A nanobody against a Segatella WG repeat-containing protein

The surface that the nanobody covered lay mostly toward the C-terminal end of the target, a WG repeat-containing protein from Segatella, or possibly one domain of it. The binder's CDR3 loop paired with the backbone of a target strand, while CDR2 and nearby framework residues met a mixture of basic, polar and nonpolar side chains alongside.

Target sequence: MEAKEMLLLHEKSEAGHVELYQAGKKWGVKIDGKVIVPPLYHRIAQPVGAYCAFEQIPQHWGIMTLKGKVIVDAKYEKVEIRDNGIAVVTGITGKTQTIKLLKVKE

Starting nanobody: EVQLVESGGGLVKPGGSLRLSCAASGRTFSLYVMAWFRQAPGKEREFVSAIDTDGDANYADSVKGRFTISRDNAKNSLYLQMNSLRAEDTAVYYCAAEREDGEPTILEEAKYWGQGTLVTVSS

Folding the sequences together gives this model.
């Protein structure tokens, strides 16, 4: 089973119908049935707003836009994206930090 | 240079309310992401709430629904309305400010910090 689609019903139509999909052992993003982010990542978490957390390699999480622009490099053991553009990240020492993400501009 | 001064701390019974203020001076207040942090004895400083330049707020889970952050750009002031206070809310509360510059901001690394105001919730 090389490709596994996981339907994600997260944001009503802000960026269209967003789907996380798997090809081989990697994950990518489709929007309205079109590949927007190729299957490059070990994991991708459910989107929150215009963002999603991605895992480059095990236990190395970062944050990207739904269009694939990396805004927080993949160096955190844990990332939790919250509403209103705040993310909580946990470093390898267990220390947490609060990141204010910018609003997505058009 | 921005200077931040907190006020409004004090002793309150559990279930009570307090309103903290943070007066900012110096640079243009409206360009700053503002935040409240707190530090209980023997614990690391922890995030409480933030409000961005558009007035959108975010809260730590432990205070959501009980605390309300607000700002008044005309008065260069930040506020924290604290309701339904608990013993666990006892801490020194700090105001923090970081200029919004088009990049994600690690709020714990904000450039400007106040001296703190003590809130004690007696059991």
């Amino acid at each position: 089973m090389e490709a596994k689609e996981m339907l994600l019903l997260h944001e009503k139509s802000e960026a269209g119908h967003v789907e996380l999909y798997q090809a081989g052992k990697k994950w990518g993003v489709k929007i309205d049935g079109k590949v927007i982010v190729p299957p490059l990542y070990h994991r991708i978490a459910q989107p929150v707003g215009a963002y999603c957390a991605f895992e480059q390699i095990p236990q190395h999480w970062g944050i990207m836009t739904l269009k694939g622009k990396v805004i927080v490099d993949a160096k955190y053991e844990k990332v939790e994206i919250r509403d209103n553009g705040i993310a909580v990240v946990t470093g390898i020492t267990g220390k947490t930090q609060t990141i204010k993400l910018l609003k997505v501009k058009e | 240079e921005v200077q931040l001064v907190e006020s409004g701390g004090g002793l309150v019974k559990p279930g009570g309310s307090l309103r903290l203020s943070c007066a900012a001076s110096g640079r243009t207040f409206s360009l700053y992401v503002m935040a409240w942090f707190r530090q209980a004895p023997g614990k690391e400083r922890e995030f409480v709430s933030a409000i961005d330049t558009d007035g959108d707020a975010n809260y730590a889970d432990s205070v959501k629904g009980r605390f309300t952050i607000s700002r008044d750009n005309a008065k260069n002031s930040l506020y924290l309305q604290m309701n339904s206070l608990r013993a666990e809310d006892t801490a020194v509360y700090y105001c923090a400010a970081e200029r919004e510059d088009g990049e994600p901001t690690i709020l714990e690394e904000a450039k400007y910090w106040g001296q703190g105001t003590l809130v004690t919730v007696s059991s």

Residues are numbered sequentially along each chain, without an antibody numbering scheme. All structures and outcomes here were computed from models of the interface, and none was measured. Each trial was built on, and compared with, the best design up to that point, called the parent.

Trial 1 combined p.Asp52Pro in CDR2 with p.Glu108Tyr in CDR3. Binder Asp52 had formed salt bridges with target Lys100 and Lys103, while Glu108 lay against target Gln97 and Thr98 and hydrogen-bonded to the latter. Once both changes were made, the binder was predicted to grip far more loosely than the parent. No reliable bound arrangement emerged. Each change removed a carboxylate that had polar partners, so either could have been responsible.

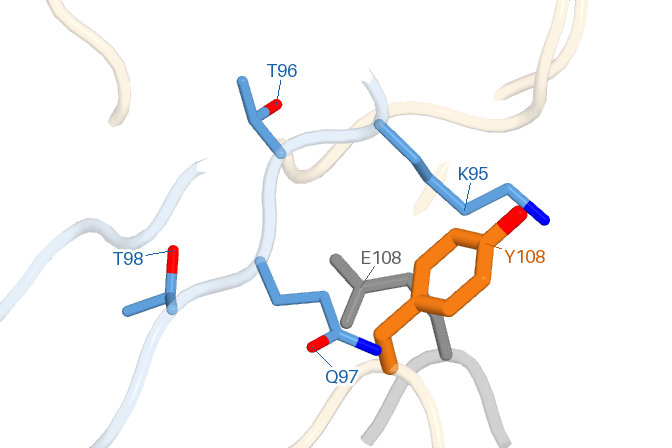
Binder p.Glu108Tyr, with the old side chain in gray, the new one in orange, and target Lys95, Thr96, Gln97 and Thr98 in blue. In every panel, a dashed line is a polar contact in that particular model; some don't hold up in repeat predictions, and the text doesn't count them.

Trial 2 made p.Pro104Asn and p.Leu107Arg in CDR3. Binder Pro104 had only grazed the target around Ile71 and Ile99, whereas Leu107 shared a backbone hydrogen bond with target Thr98 and rested on that residue and Lys100. Assessed against the target, the variant showed a large loss in predicted affinity. It could not be placed with confidence. Arginine beside target Lys100 may have been repelled, though losing the proline's rigidity could also have mattered.

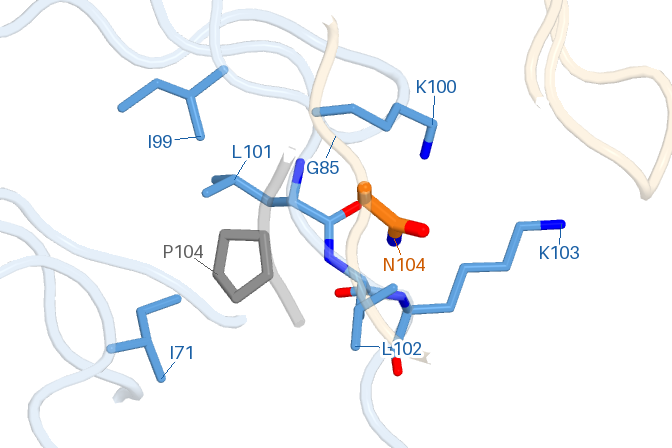
Binder p.Pro104Asn, overlaid on the parent's pose, near target Ile71, Ile99, Lys100 and Leu102.

Trial 3 paired p.Asp52Ile with p.Gly102Glu. Binder Asp52 had bridged to target Lys100 and Lys103, and Gly102 in CDR3 had just brushed target Leu102. By the prediction, the pair probably impaired binding severely. The model offered no dependable contacts. Isoleucine cannot balance a lysine's charge, and glutamate allows fewer backbone shapes than glycine, so both changes were plausible causes.

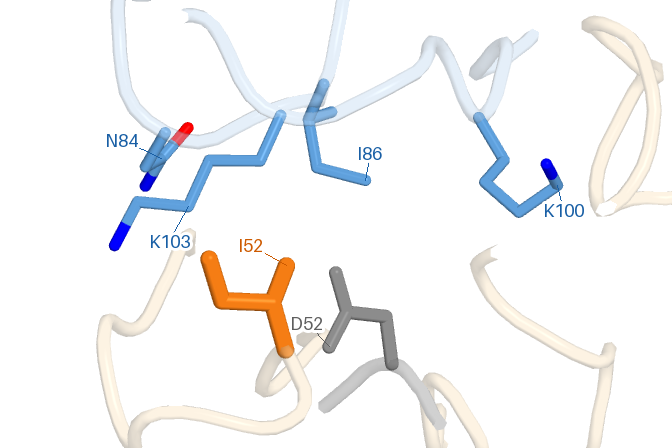
Binder p.Asp52Ile with target Asn84, Ile86, Lys100 and Lys103.

Trial 4 introduced p.Glu108Thr and p.Glu109Thr. These CDR3 glutamates had hydrogen-bonded to target Thr98 and Gln97, respectively. Binding after the changes was, on the tentative evidence of the model, greatly reduced. The binder's position became uncertain. Threonine can form hydrogen bonds too, but it may have been too short to reach the same partners. The starting design remained the parent.

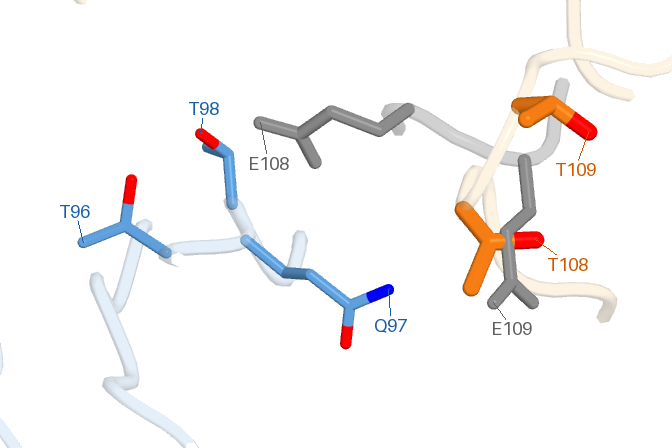
Binder p.Glu108Thr and p.Glu109Thr, overlaid on the parent's pose, beside target Thr96, Gln97 and Thr98.

Trial 5 made the single CDR3 change p.Thr105Ile. Binder Thr105 had been joined to target Lys100 by a hydrogen bond between their backbones. Were the binder to take on this change, the expected result would be an improvement in binding. Ile105 kept that bond and showed no new contact, so the contacts did not explain the gain. Isoleucine retains threonine's strand-friendly branching while being more hydrophobic, which may have helped. This variant became the parent.

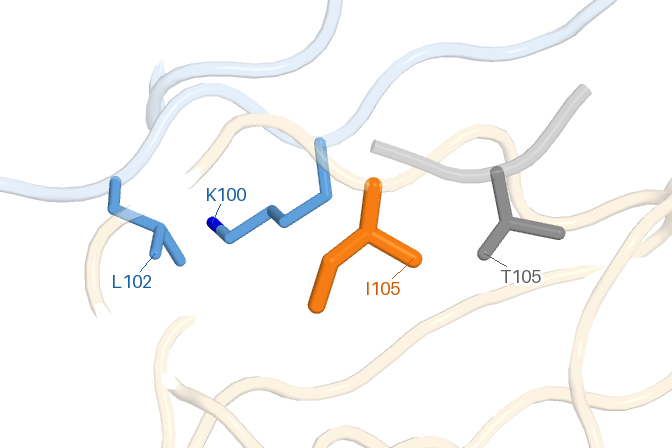
Binder p.Thr105Ile with target Lys100 and Leu102.

Trial 6 combined p.Glu103Tyr and p.Pro104Val in CDR3. Binder Glu103 had scarcely reached target Leu102, and Pro104 by now rested on target Ile71. With both changes made, the binder was predicted to hold the target more tightly than the parent did, and both were carried forward.

Binder Tyr103 lay against Lys69, Ile71 and Val104 of the target and formed a backbone hydrogen bond with target Leu102. The binder's own Val104 nestled among target Ile71, Val72 and Ile99. Elsewhere, binder Phe47 gained contact with target Ile86, and binder Asn58 hydrogen-bonded to target Lys100. Binder Asp54 lost its salt bridge to target Lys103, and binder Lys64 no longer sat near the like charge of target Arg82. Longer strand pairing and fuller cover of a nonpolar patch were likely reasons for the gain, although neither change was tested alone.

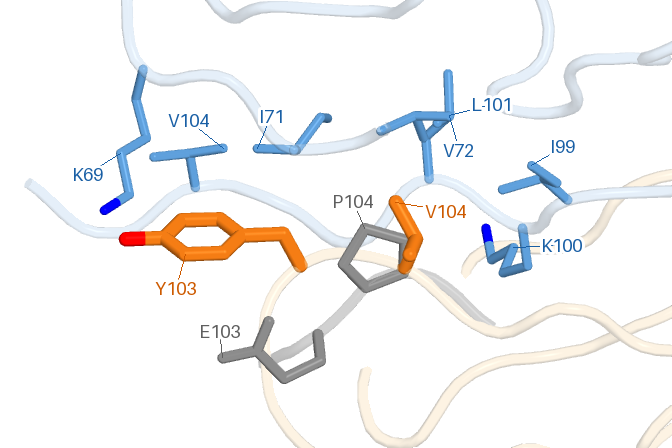
Binder p.Glu103Tyr and p.Pro104Val among target Lys69, Ile71, Val72, Ile99 and Val104.

Trial 7 made p.Gly102Trp and p.Leu107Trp. Binder Gly102 had lightly touched target Leu102, while Leu107 paired with the backbone of target Thr98 and leaned on Thr98 and Lys100. Evaluated against the target, this variant gave a large drop in computed affinity. No convincing complex was found. Tryptophan may have been too bulky for the paired strand at binder position 107, or the loop may have needed its flexible glycine.

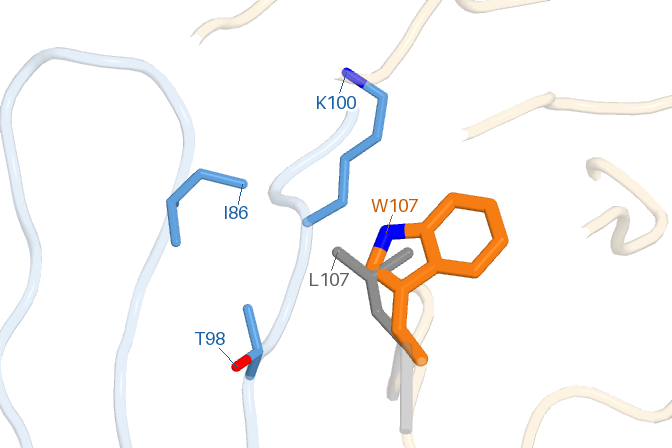
Binder p.Leu107Trp with target Ile86, Thr98 and Lys100.

Trial 8 reversed a charge in CDR2 with p.Asp56Arg. Binder Asp56 had formed a salt bridge with target Lys103. As modelled, the change probably made no real difference to binding, and the parent was kept. Arg56 gave up the bridge and came close to the positive charge of target Lys100, but it hydrogen-bonded to the backbone of target Leu101. The new bond may have offset the poorer electrostatics, or the bridge may have contributed little.

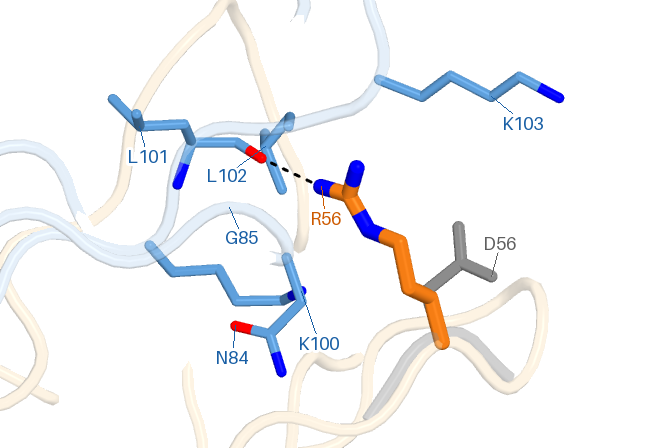
Binder p.Asp56Arg near target Lys100, Leu101 and Lys103.

Trial 9 paired p.Glu100Phe with p.Ile106His in CDR3. Binder Glu100 had lain against target Leu102, and Ile106 against target Gln97 and Ile99. Binding afterward was tentatively predicted to be much reduced. Binder Phe100 still met target Leu102, but His106 kept only the Ile99 contact, and binder Ile105 lost a contact it had by then acquired with target Leu102. A polar histidine may have suited this spot poorly, though the phenylalanine could also have disturbed the loop.

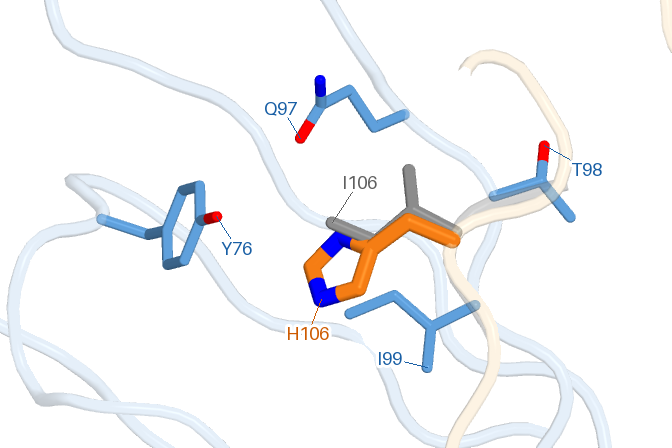
Binder p.Ile106His with target Tyr76, Gln97, Thr98 and Ile99.

Trial 10 introduced p.Val104Trp and p.Ile105Ala. Binder Val104 had sat among target Ile71, Val72 and Ile99, while Ile105 bonded to the backbone of target Lys100 and touched target Leu102. Were the binder to adopt both, the predicted result would be a severe loss of binding. The model settled on no trustworthy placement. Tryptophan may have overfilled the space that valine occupied, while alanine offered less nonpolar surface and less preference for a strand.

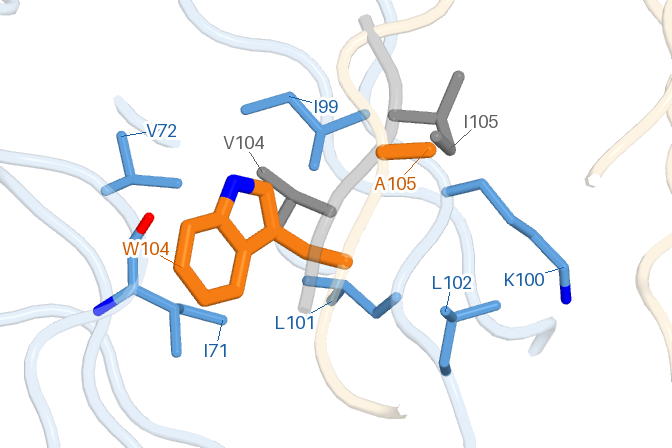
Binder p.Val104Trp and p.Ile105Ala near target Ile71, Val72, Ile99 and Leu102.

Trial 11 made p.Gly102Leu and p.Tyr103Phe. Binder Gly102 had skimmed target Leu102, and Tyr103 had covered target Lys69, Ile71 and Val104. Once these changes were in place, the binder was expected to grip more loosely than the parent. Phe103 preserved the tyrosine's contacts, including its backbone bond, and the new leucine hardly reached the target. Binder Phe47 lost contact with target Ile86, but the local contacts gave no clear reason for the decline.

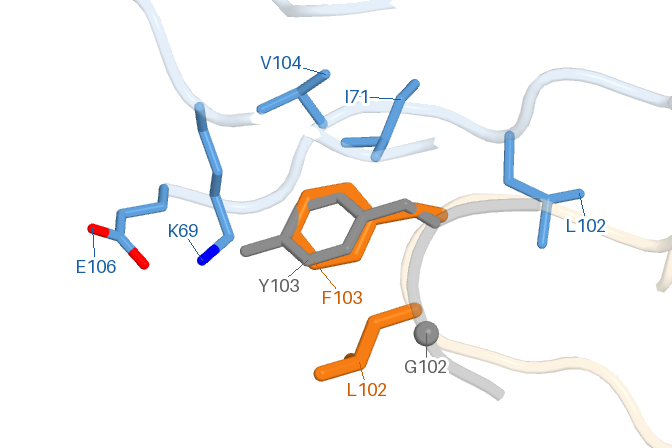
Binder p.Gly102Leu and p.Tyr103Phe beside target Lys69, Ile71, Leu102 and Val104.

Trial 12 combined p.Asp52Trp with p.Asp101Trp. Binder Asp52 had rested on target Lys100 and formed a salt bridge with it, while Asp101 in CDR3 made only glancing contact with target Leu102. Judged against the target, the variant suffered a large loss in predicted affinity. Its bound geometry was unresolved. Like both earlier replacements of Asp52, this one fitted a need for a small acidic residue there, although each came with a second change.

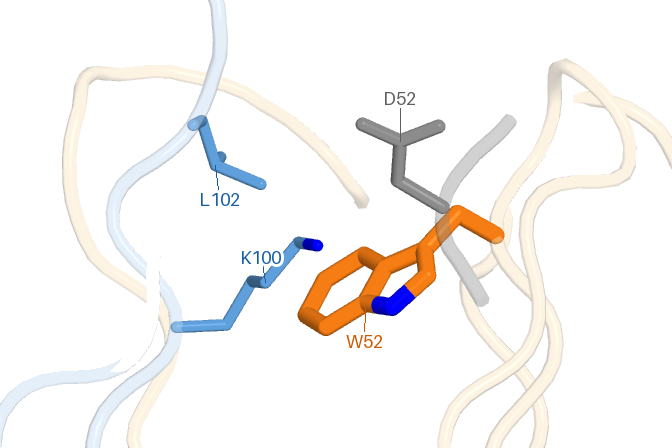
Binder p.Asp52Trp with target Lys100 and Leu102.

Trial 13 made the single CDR2 change p.Asn58Met. Binder Asn58 had hydrogen-bonded to target Lys100 and the backbone of target Asn84, lying against both and against target Ile86. The prediction was that this change probably impaired binding a great deal. Met58 still touched target Ile86 and Lys100 but made neither hydrogen bond, and binder Phe47 lost its contact with Ile86. New salt bridges, from binder Glu44 to target Lys95 and binder Asp54 to target Lys103, did not compensate. The amide's hydrogen bonds therefore seemed to matter more than nonpolar bulk.

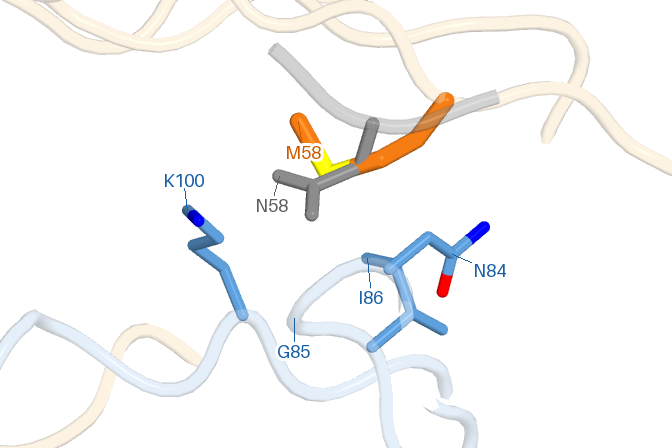
Binder p.Asn58Met with target Asn84, Gly85, Ile86 and Lys100.

Trial 14 tested p.Leu107Gly alone. Binder Leu107 had lain across target Thr98 and Lys100 while pairing with the Thr98 backbone. Computed binding after the change was, tentatively, far weaker. The binder could not be positioned reliably. Glycine can still make backbone hydrogen bonds, which suggested that the leucine side chain mattered, through its packing or by keeping the strand in shape.

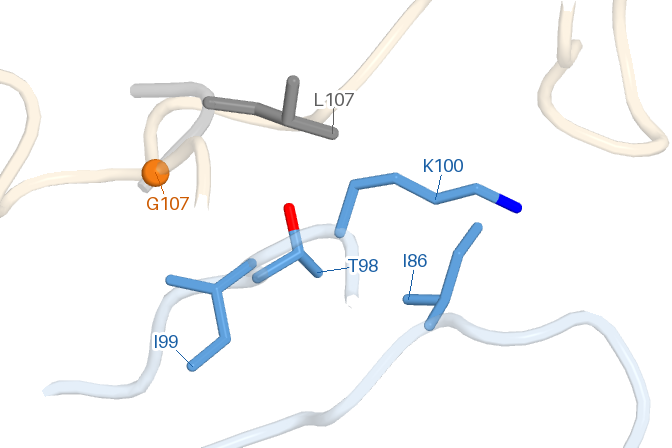
Binder p.Leu107Gly with target Ile86, Thr98, Ile99 and Lys100.

Trial 15 paired p.Asp101Glu with p.Ile106Phe. Binder Asp101 had only brushed target Leu102, and Ile106 had rested on target Gln97 and Ile99. Were the binder to take on both, the modelled result would be improved binding, and this variant became the parent. Glu101 remained peripheral, and Phe106 kept the same partners as isoleucine. Binder Tyr103 gained contact with target Thr65, while binder Asp61 lost its salt bridge to target Arg82 and binder Leu107 its packing against target Thr98. The broader ring may have covered the target strand better, but its effect was not separated from that of Glu101.

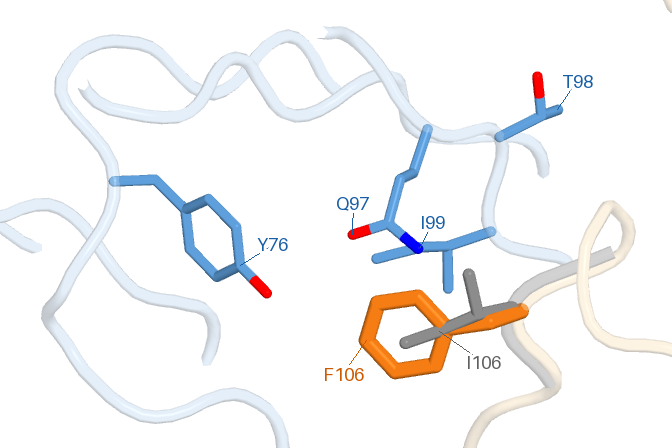
Binder p.Ile106Phe with target Tyr76, Gln97, Thr98 and Ile99.

Trial 16 made p.Asp54Pro and p.Asn58Glu in CDR2. Binder Asp54 had been at the fringe of target Lys103, while Asn58 touched target Ile86 and hydrogen-bonded to target Lys100 and the Asn84 backbone. With these changes made, the binder was predicted to hold on more loosely than the parent. Pro54 had no consistent contact. Glu58 formed a salt bridge with target Arg82, as binder Asp61 did once more, and hydrogen-bonded to target Asn84, but the bonds to that residue's backbone and to Lys100 were gone. Their loss may again have been costly, though proline could also have strained the loop.

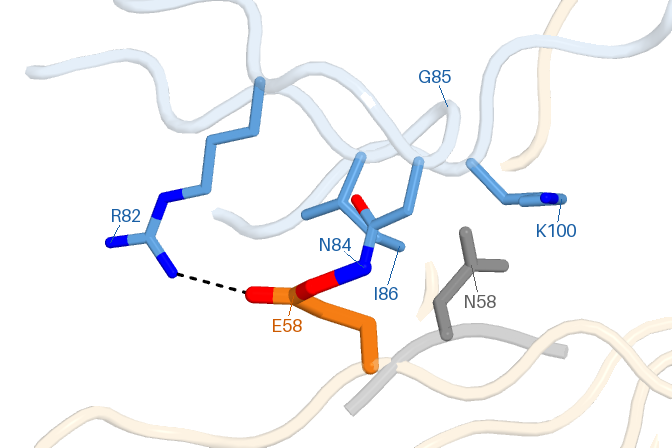
Binder p.Asn58Glu with target Arg82, Asn84, Ile86 and Lys100.

The best design overall came from trial 15 and carried p.Asp101Glu, p.Glu103Tyr, p.Pro104Val, p.Thr105Ile and p.Ile106Phe. It was predicted to bind far better than the starting nanobody, and its interface was modelled with confidence.

Final nanobody: EVQLVESGGGLVKPGGSLRLSCAASGRTFSLYVMAWFRQAPGKEREFVSAIDTDGDANYADSVKGRFTISRDNAKNSLYLQMNSLRAEDTAVYYCAAEREEGYVIFLEEAKYWGQGTLVTVSS

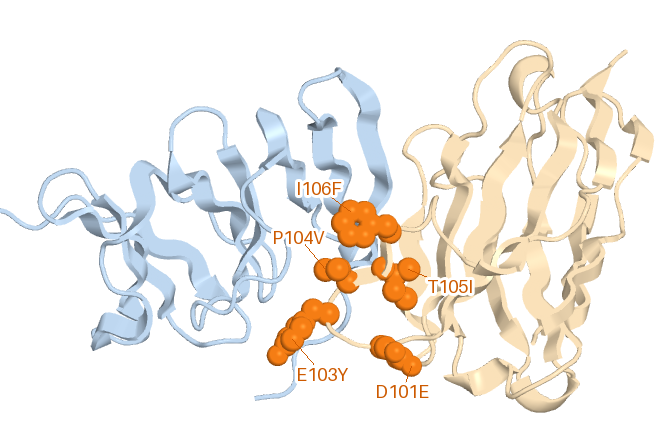
The whole final complex, with the target in pale blue, the binder in pale orange and the side chains that differ from the start as orange spheres.

For this target, the predictions favored a CDR3 whose backbone at positions 103, 105 and 107 paired with target Leu102, Lys100 and Thr98, and whose side chains there were largely hydrophobic. The preferred binder residues were tyrosine at 103 over target Ile71, a compact valine at 104 in the patch of target Ile71, Val72 and Ile99, isoleucine at 105, phenylalanine at 106 over target Gln97 and Ile99, and leucine at 107. Single changes supported Ile105 and Leu107, while the rest were inferred from pairs.

Around that core, the predictions favored keeping the binder's polar contacts: acidic Asp52 at target Lys100, the Asn58 amide between target Asn84 and Lys100, and Glu108 and Glu109 at target Thr98 and Gln97. Of these, only Asn58 was tested alone. Binder position 56 tolerated a charge reversal, and extra salt bridges elsewhere did not rescue variants lacking Asn58. The predictions argued against glycine at 107 and, less directly, against arginine or tryptophan there, tryptophan at 104, alanine at 105, histidine at 106 and replacing binder Gly102.